# Editing a minibinder against an S4 domain protein

The target is an RNA-binding S4 domain-containing protein from the Terrabacteria group.

Target sequence: MKLDQFLKWQGLVGTGGEAKQRIQRGDVTVNGAIETRRGRQLAPGDAVAIDGREVLMLSPRRERGGHGGPTP

Starting binder sequence: QSARERNRRIVEDFRSFIRQDIRQVAAQGNFARARLLRAKRGEYLRIVRSVLEEFARRGISDEDAIEEAIFDRFVDAQQ

Folding the sequences together gives this model.
Amino acid sequence: MKLDQFLKWQGLVGTGGEAKQRIQRGDVTVNGAIETRRGRQLAPGDAVAIDGREVLMLSPRRERGGHGGPTP
Amino acid sequence: QSARERNRRIVEDFRSFIRQDIRQVAAQGNFARARLLRAKRGEYLRIVRSVLEEFARRGISDEDAIEEAIFDRFVDAQQ
Repeated sequence: MKLDQFLKWQGLVGTGGEAKQRIQRGDVTVNGAIETRRGRQLAPGDAVAIDGREVLMLSPRRERGGHGGPTP
Repeated sequence: QSARERNRRIVEDFRSFIRQDIRQVAAQGNFARARLLRAKRGEYLRIVRSVLEEFARRGISDEDAIEEAIFDRFVDAQQ
């Protein structure tokens, strides 16, 4: 998930335009470092912070070790 | 892994993702968003299945493309 999509999904910004502006002006950190690229791909476990709130990037896939669950 | 098995896994992965996302949001005190996610969980899972069905008809099996399409629709559905 891209950083701008993540902010919108979490309800931390209202629009993609707001996400872009907040990111590019340095309001957002990823793992404690300012990130200005709105299209940064987030990895599972990345900590995204804005406005003193920190939210972890969760991922539905692959990081799960690919154990695949039961073979059908 | 068959396309049907992969799609079943993707549905279960997103069900788990939504559940974990609700836990994180509630743990941070954002109870309004946690309530919204609980109320709309069925809608989000229907979106997952709808994207999987569409991409299967188009012959698209790229999981990165599928995931991106699902998240785009999730974000759109929050409006």

All structures and binding outcomes here are computed, and none has been measured experimentally.

## Mutant 1

Do the binder edits E5T, E67L and D72T weaken predicted binding relative to the starting design, the first baseline?

Result: No, it is about the same, and the baseline stays. On binder helix 3, L67 gives up the glutamate's salt bridge to target R61 but rests against target P60 and R61. Binder T72 only grazes target Q5, which D72 hydrogen-bonds. Binder position 5 has no stable contact either way. These polar links seem dispensable here, or offset by the new packing.

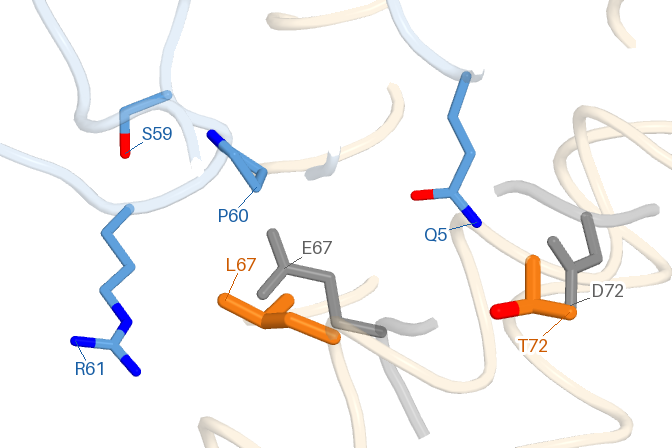
E67L and D72T near target Q5, P60 and R61, with old side chains gray, new ones orange and target residues blue. The close-ups each come from a single predicted structure, whose polar contacts are dashed; the text goes by what most predictions agree on, which may be fewer bonds.

## Mutant 2

Is predicted binding preserved, improved or reduced following R33L and E68L?

Result: Reduced. In the baseline, binder R33 on helix 2 hydrogen-bonds to the backbone of target W9 and Q10, while binder E68 only brushes target K2 and Q5. A leucine side chain cannot make those bonds, which may matter, but the mutant cannot be reliably placed on the target.

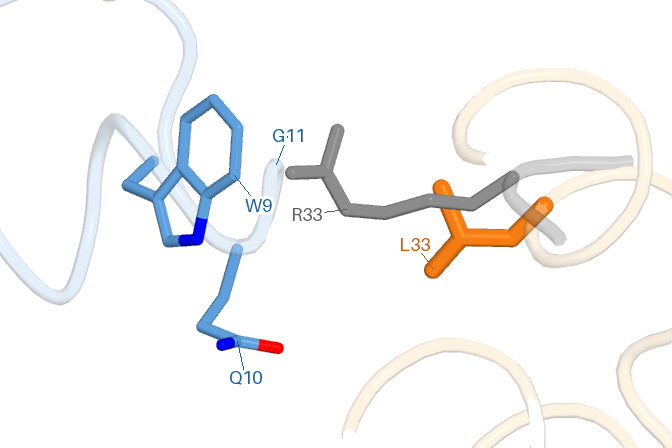
R33L overlaid on the baseline pose, beside target W9, Q10 and G11.

## Mutant 3

Where does the R33A, D64W and F74Y mutant land relative to the baseline?

Result: Below it in predicted binding. Binder position 33 loses its hydrogen-bonding group, position 64 loses the charge that pairs with target R61, and position 74 gains a hydroxyl on a ring that meets target W9. The modeled arrangement is uncertain, and no single edit can be blamed.

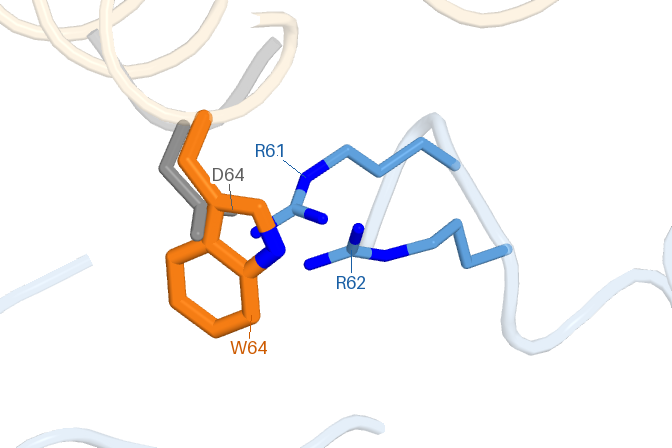
D64W overlaid on the baseline pose, near target R61 and R62.

## Mutant 4

What do E5D and E68R mean for binding?

Result: Predicted binding is essentially unaltered, and the edits are not kept. Binder position 5 on helix 1 still has no lasting partner, and R68 on helix 3 loses the glutamate's faint contact with target K2 and Q5. Neither position appears to contribute much.

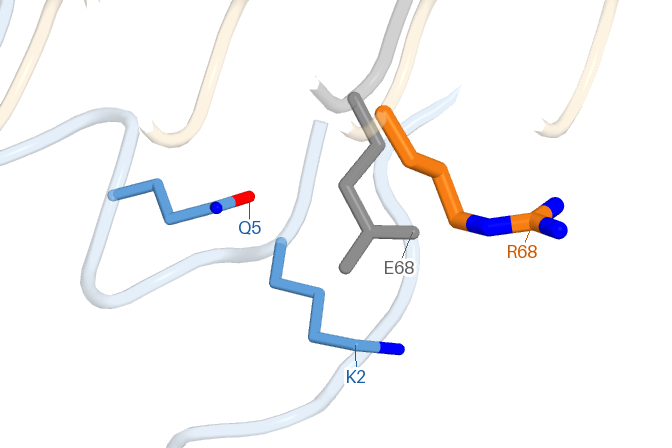
E68R with target K2 and Q5.

## Mutant 5

Would R9L with R33Y make a stronger or a weaker candidate?

Result: Weaker, the prediction suggests. R9L removes a positive charge from binder helix 1 near target R64, which in principle eases repulsion. R33Y puts a rigid ring where a flexible arginine reaches the backbone of target W9 and Q10. Without a dependable pose, the new contacts are unknown.

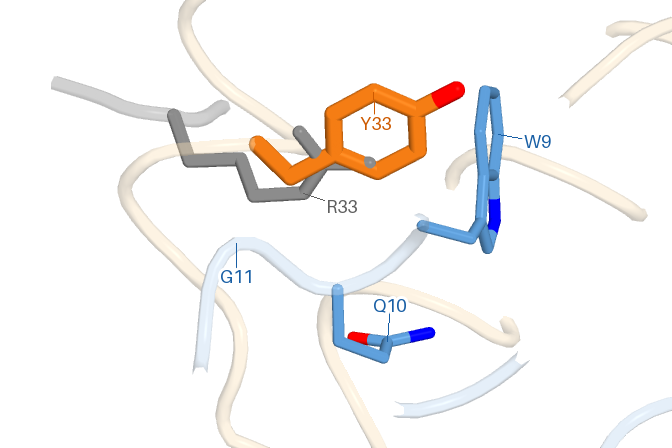
R33Y superimposed on the baseline pose, beside target W9, Q10 and G11.

## Mutant 6

Do Q28D, R33Q and L37Y render the binder less effective?

Result: Yes, it is predicted to be less effective. In the baseline, binder Q28 hydrogen-bonds to the backbone of target E54, while binder R33 and L37 both meet target W9. Aspartate lacks glutamine's hydrogen-bond donor, glutamine is shorter than arginine, and tyrosine is bulkier than leucine. The complex is too uncertain to show which difference matters.

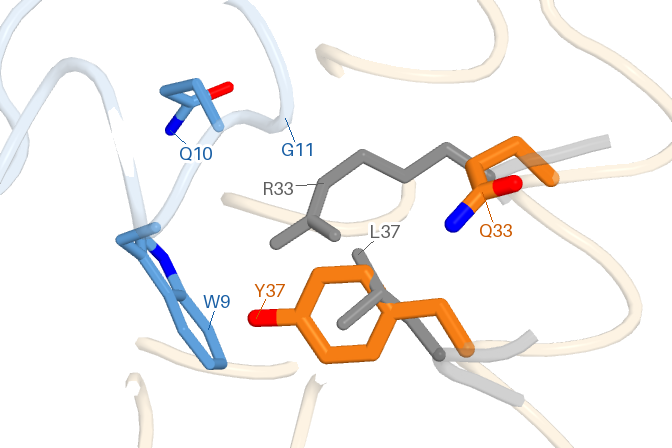
R33Q and L37Y overlaid on the baseline pose, near target W9, Q10 and G11.

## Mutant 7

Is binding preserved, improved or reduced following F14L, R33T and E63W?

Result: Reduced, by prediction. The binder loses the F14 ring that lies against target P60, and T33 may be too short to reach the target backbone. Tryptophan replaces binder E63, which hardly meets target R61. No convincing pose emerges to check these ideas against.

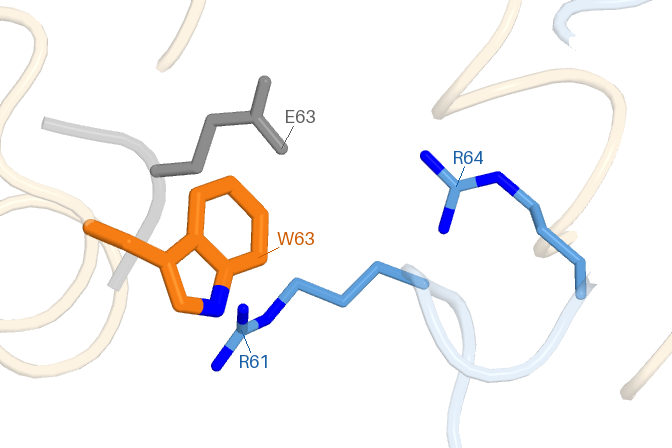
E63W superimposed on the baseline pose, near target R61 and R64.

## Mutant 8

Where does D64N with E68Q land relative to the baseline?

Result: On par in predicted binding, so the starting design remains the baseline. Binder N64 hydrogen-bonds to target R61 in place of a salt bridge, suggesting that a neutral polar partner suffices. Binder position 68 trades glancing contacts with target K2 and Q5 for equally faint ones with target M1 and Q41.

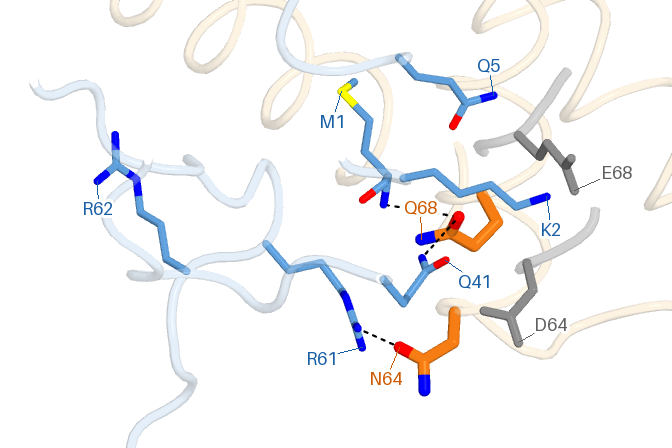
E68Q and D64N with target M1, K2, Q5, Q41 and R61.

## Mutant 9

What is the binding consequence of R9W, R33G and E68T?

Result: Reduced predicted binding. The binder sheds a like charge near target R64 and changes the marginal position 68. Glycine removes the side chain that bonds to the backbone of target W9 and Q10, and may also loosen binder helix 2. The mutant's placement is unreliable, so the cause stays open.

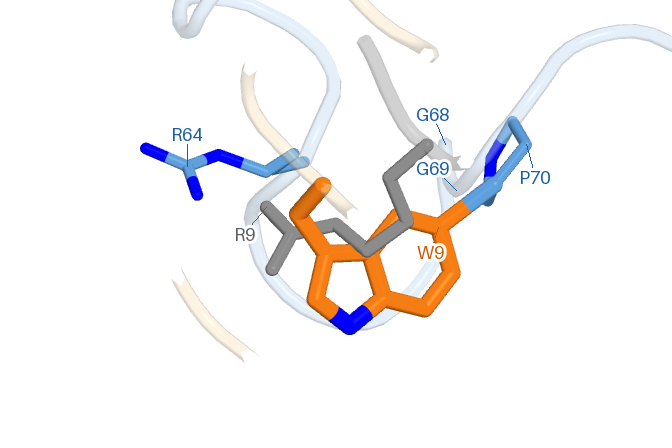
R9W with target R64, G68, G69 and P70.

## Mutant 10

Would D21N with E63R make a stronger or a weaker candidate?

Result: Far stronger, according to the prediction, and it becomes the baseline. On binder helix 1, N21 keeps the aspartate's hydrogen bonds to target W9 and Q10 and adds packing against target W9 and L58. A neutral amide may sit more comfortably than a charge beside these nonpolar groups.

On binder helix 3, E63 only skims target R61, whereas R63 lies against it despite their like charges and hydrogen-bonds to the backbone of target P60. Either edit, or both, could account for the gain.

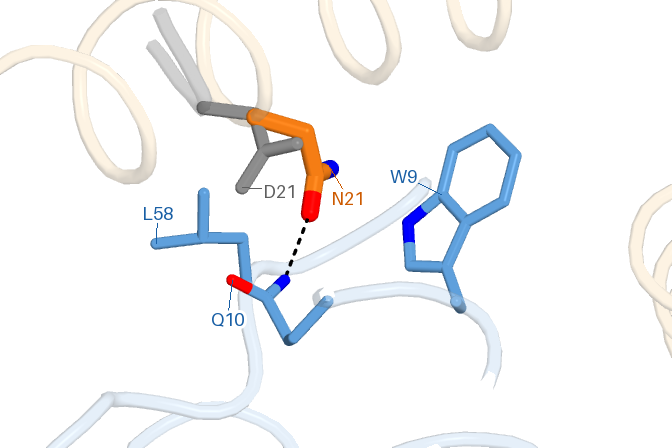
D21N with target W9, Q10 and L58.

## Mutant 11

Do S16D and Q78F render the binder less effective?

Result: Yes, far less effective in the model. Binder S16 rests against target R62, but D16 scarcely reaches it despite the complementary charge. Near the end of helix 3, binder Q78 packs against target K8 and bonds to its backbone, while F78 holds no stable contact. Binder V75 also loses target K8, so this end of the helix may be disengaging.

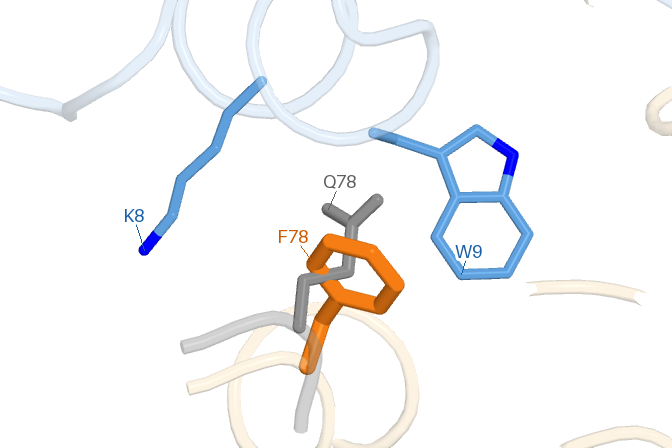
Q78F with target K8 and W9.

## Mutant 12

Is predicted binding preserved, improved or reduced following R33W and F71R?

Result: Greatly reduced. In the baseline, binder R33 bonds to the backbone of target W9 and touches target G11, and binder F71 on helix 3 covers target M1, M57 and P60. Arginine probably suits that nonpolar patch poorly, and tryptophan may crowd the target backbone, though there is no trustworthy pose to confirm either.

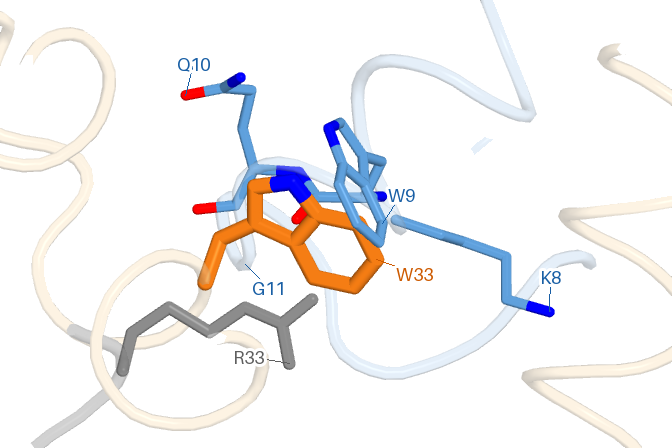
R33W overlaid on the baseline pose, beside target K8, W9, Q10 and G11.

## Mutant 13

Where does R9E with R33Q land relative to the baseline?

Result: Above it in predicted binding, and both edits carry forward. Binder Q33 keeps the bond to the target W9 backbone and the contact with target G11, and adds packing against target Q10. Binder E9 lightly touches target R62, where R9 has no stable partner, and its charge may suit this arginine-rich loop. The gain comes even though binder N21 loses target L58 and binder Q78 loses its bond to target K8.

R33Q also appears in mutant 6, which fares worse, so the accompanying edits or the different baseline seem to matter.

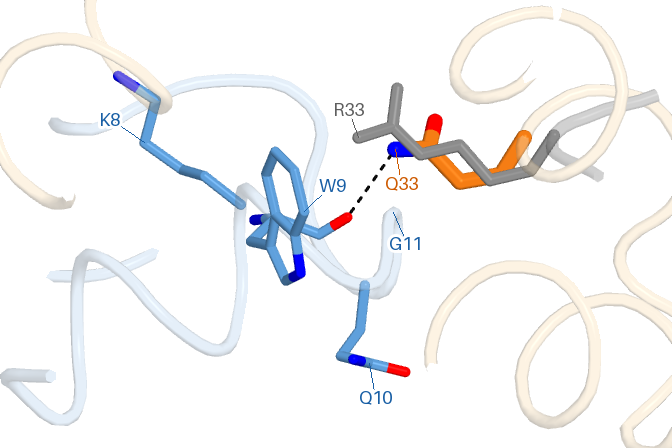
R33Q with target K8, W9, Q10 and G11.

## Mutant 14

What do D13I and S16E do to binding?

Result: Predicted binding falls sharply. Binder D13 on helix 1 lies against target R61 and R62, holding R62 by a salt bridge and a bond to its backbone. I13 offers only packing, against target P60 and R62, and binder E16 loses the serine's contact with R62. Binder Q28 and E67 also let go of target E54 and P60, respectively. A well-placed acid appears more useful than one that is merely nearby, although the edits are not separated.

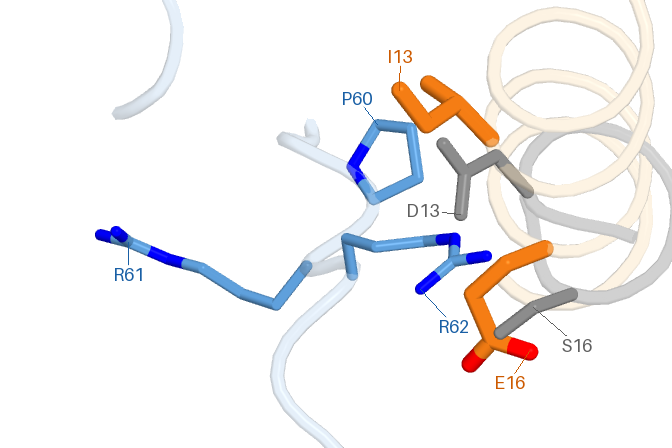
D13I and S16E with target P60, R61 and R62.

## Mutant 15

Would Q33F with E67Y make a stronger or a weaker candidate?

Result: Much weaker, as modeled. Binder F33 lies against target W9, Q10 and G11 but lacks the glutamine's bond to the backbone. Binder Y67 keeps target P60 but forfeits the salt bridge to target R61. Although binder D13 gains contact with target P60, binder S16 loses target R62, and binder Q28 and R63 lose their bonds to the target backbone. Mutant 1 tolerates losing the same salt bridge, which points tentatively to aromatic bulk or the missing hydrogen bonds.

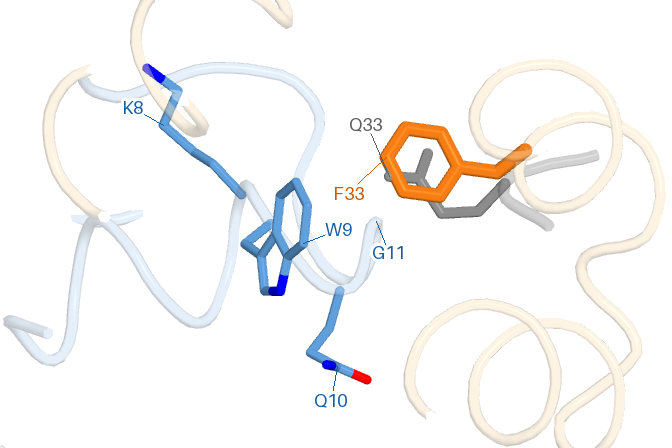
Q33F with target K8, W9, Q10 and G11.

## Mutant 16

Do Q20L, F55Y and F74L render the binder less effective?

Result: No, it is predicted to be more effective, and it becomes the baseline. Binder L74 meets target W9, as F74 does. Binder position 20 still just grazes target L58, and binder position 55 on helix 2 has no lasting contact before or after. The contacts do not explain this gain.

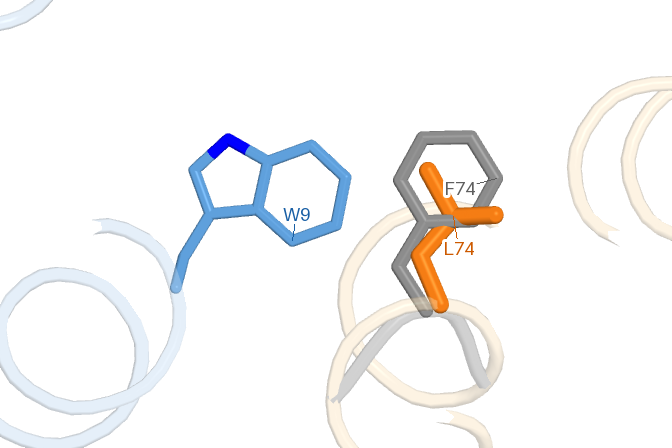
F74L beside target W9.

## Mutant 17

Is predicted binding preserved, improved or reduced following F17I, R63L and F71V?

Result: Greatly reduced. In the baseline, binder F17 on helix 1 spans target W9, L58, S59 and P60, binder F71 covers target M1 and P60, and binder R63 bonds to the P60 backbone. Smaller branched side chains probably cannot fill the rings' space, and leucine cannot supply that bond. The mutant's own contacts cannot be modeled reliably.

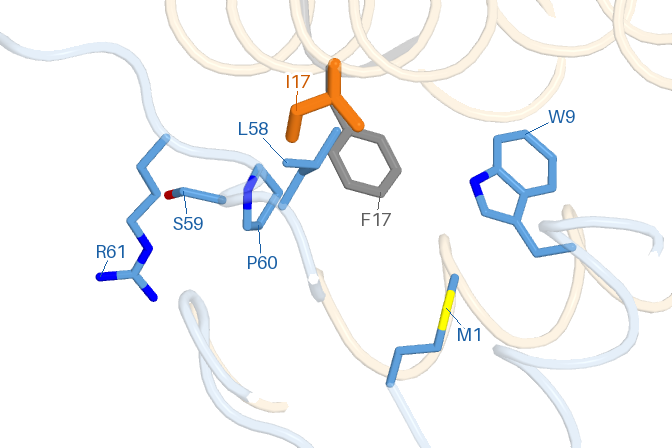
F17I overlaid on the baseline pose, near target W9, L58, S59 and P60.

## Mutant 18

Where does the L20F, E67D and F71I mutant land relative to the baseline?

Result: Far below it in predicted binding. Binder D67 keeps the salt bridge to target R61 and binder I71 still meets target M1, but both lose target P60. Binder F20, like L20, only brushes target L58. Binder E9 and D13 also lose hydrogen bonds with target R62, and D13 slips off target R61. The smaller side chains on helix 3 may leave this target loop poorly supported.

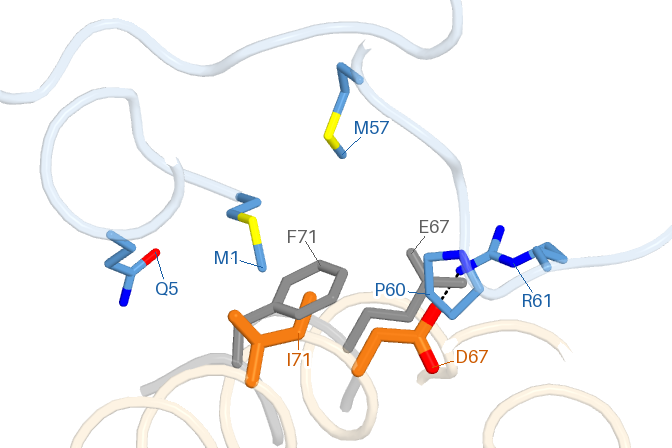
F71I and E67D with target M1, Q5, M57, P60 and R61.

## The best design

Mutant 16 is the best overall, with far better predicted binding than the start. It carries D21N and E63R from mutant 10, R9E and R33Q from mutant 13, and its own Q20L, F55Y and F74L.

Final binder sequence: QSARERNREIVEDFRSFIRLNIRQVAAQGNFAQARLLRAKRGEYLRIVRSVLEEYARRGISDRDAIEEAIFDRLVDAQQ

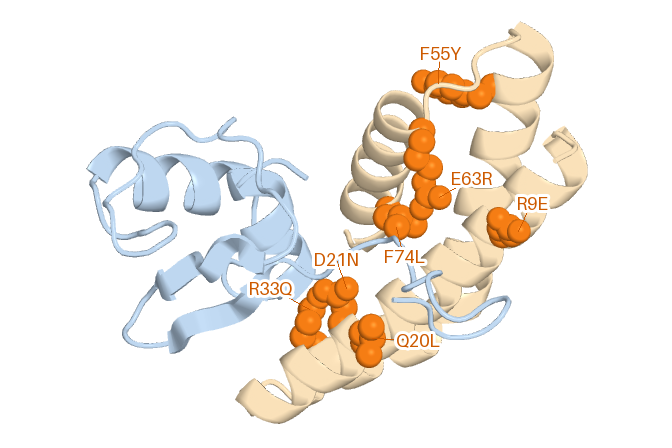
The final complex, with the target pale blue, the binder pale orange and side chains that differ from the start as orange spheres.

## What does this target want from a binder?

The predictions favor nonpolar cover for target W9 and P60. Binder F17 spans both, binder L37, Y44 and L74 surround W9, and binder F14 and F71 lie against P60. Leucine suffices at binder position 74, whereas every mutant replacing F17 or F71 fares far worse, always alongside other edits.

Around that core, they favor hydrogen-bonding side chains: binder N21 and Q33 at target W9 and Q10, and binder Q24, Q28, R63 and Q78 along the target backbone. For the target's arginine-rich loop, they favor acids at binder positions 13 and perhaps 9, with a small serine at 16. Binder D64 and E67 pair with target R61, though each tolerates a neutral replacement in the starting design. Binder positions 5 and 68 seem to matter little.

With the caution that no edit is tested alone, the predictions argue against shrinking binder F17 or F71, charging position 71, putting aromatic rings at 33 or 78, making 13 nonpolar, or placing an acid at 16.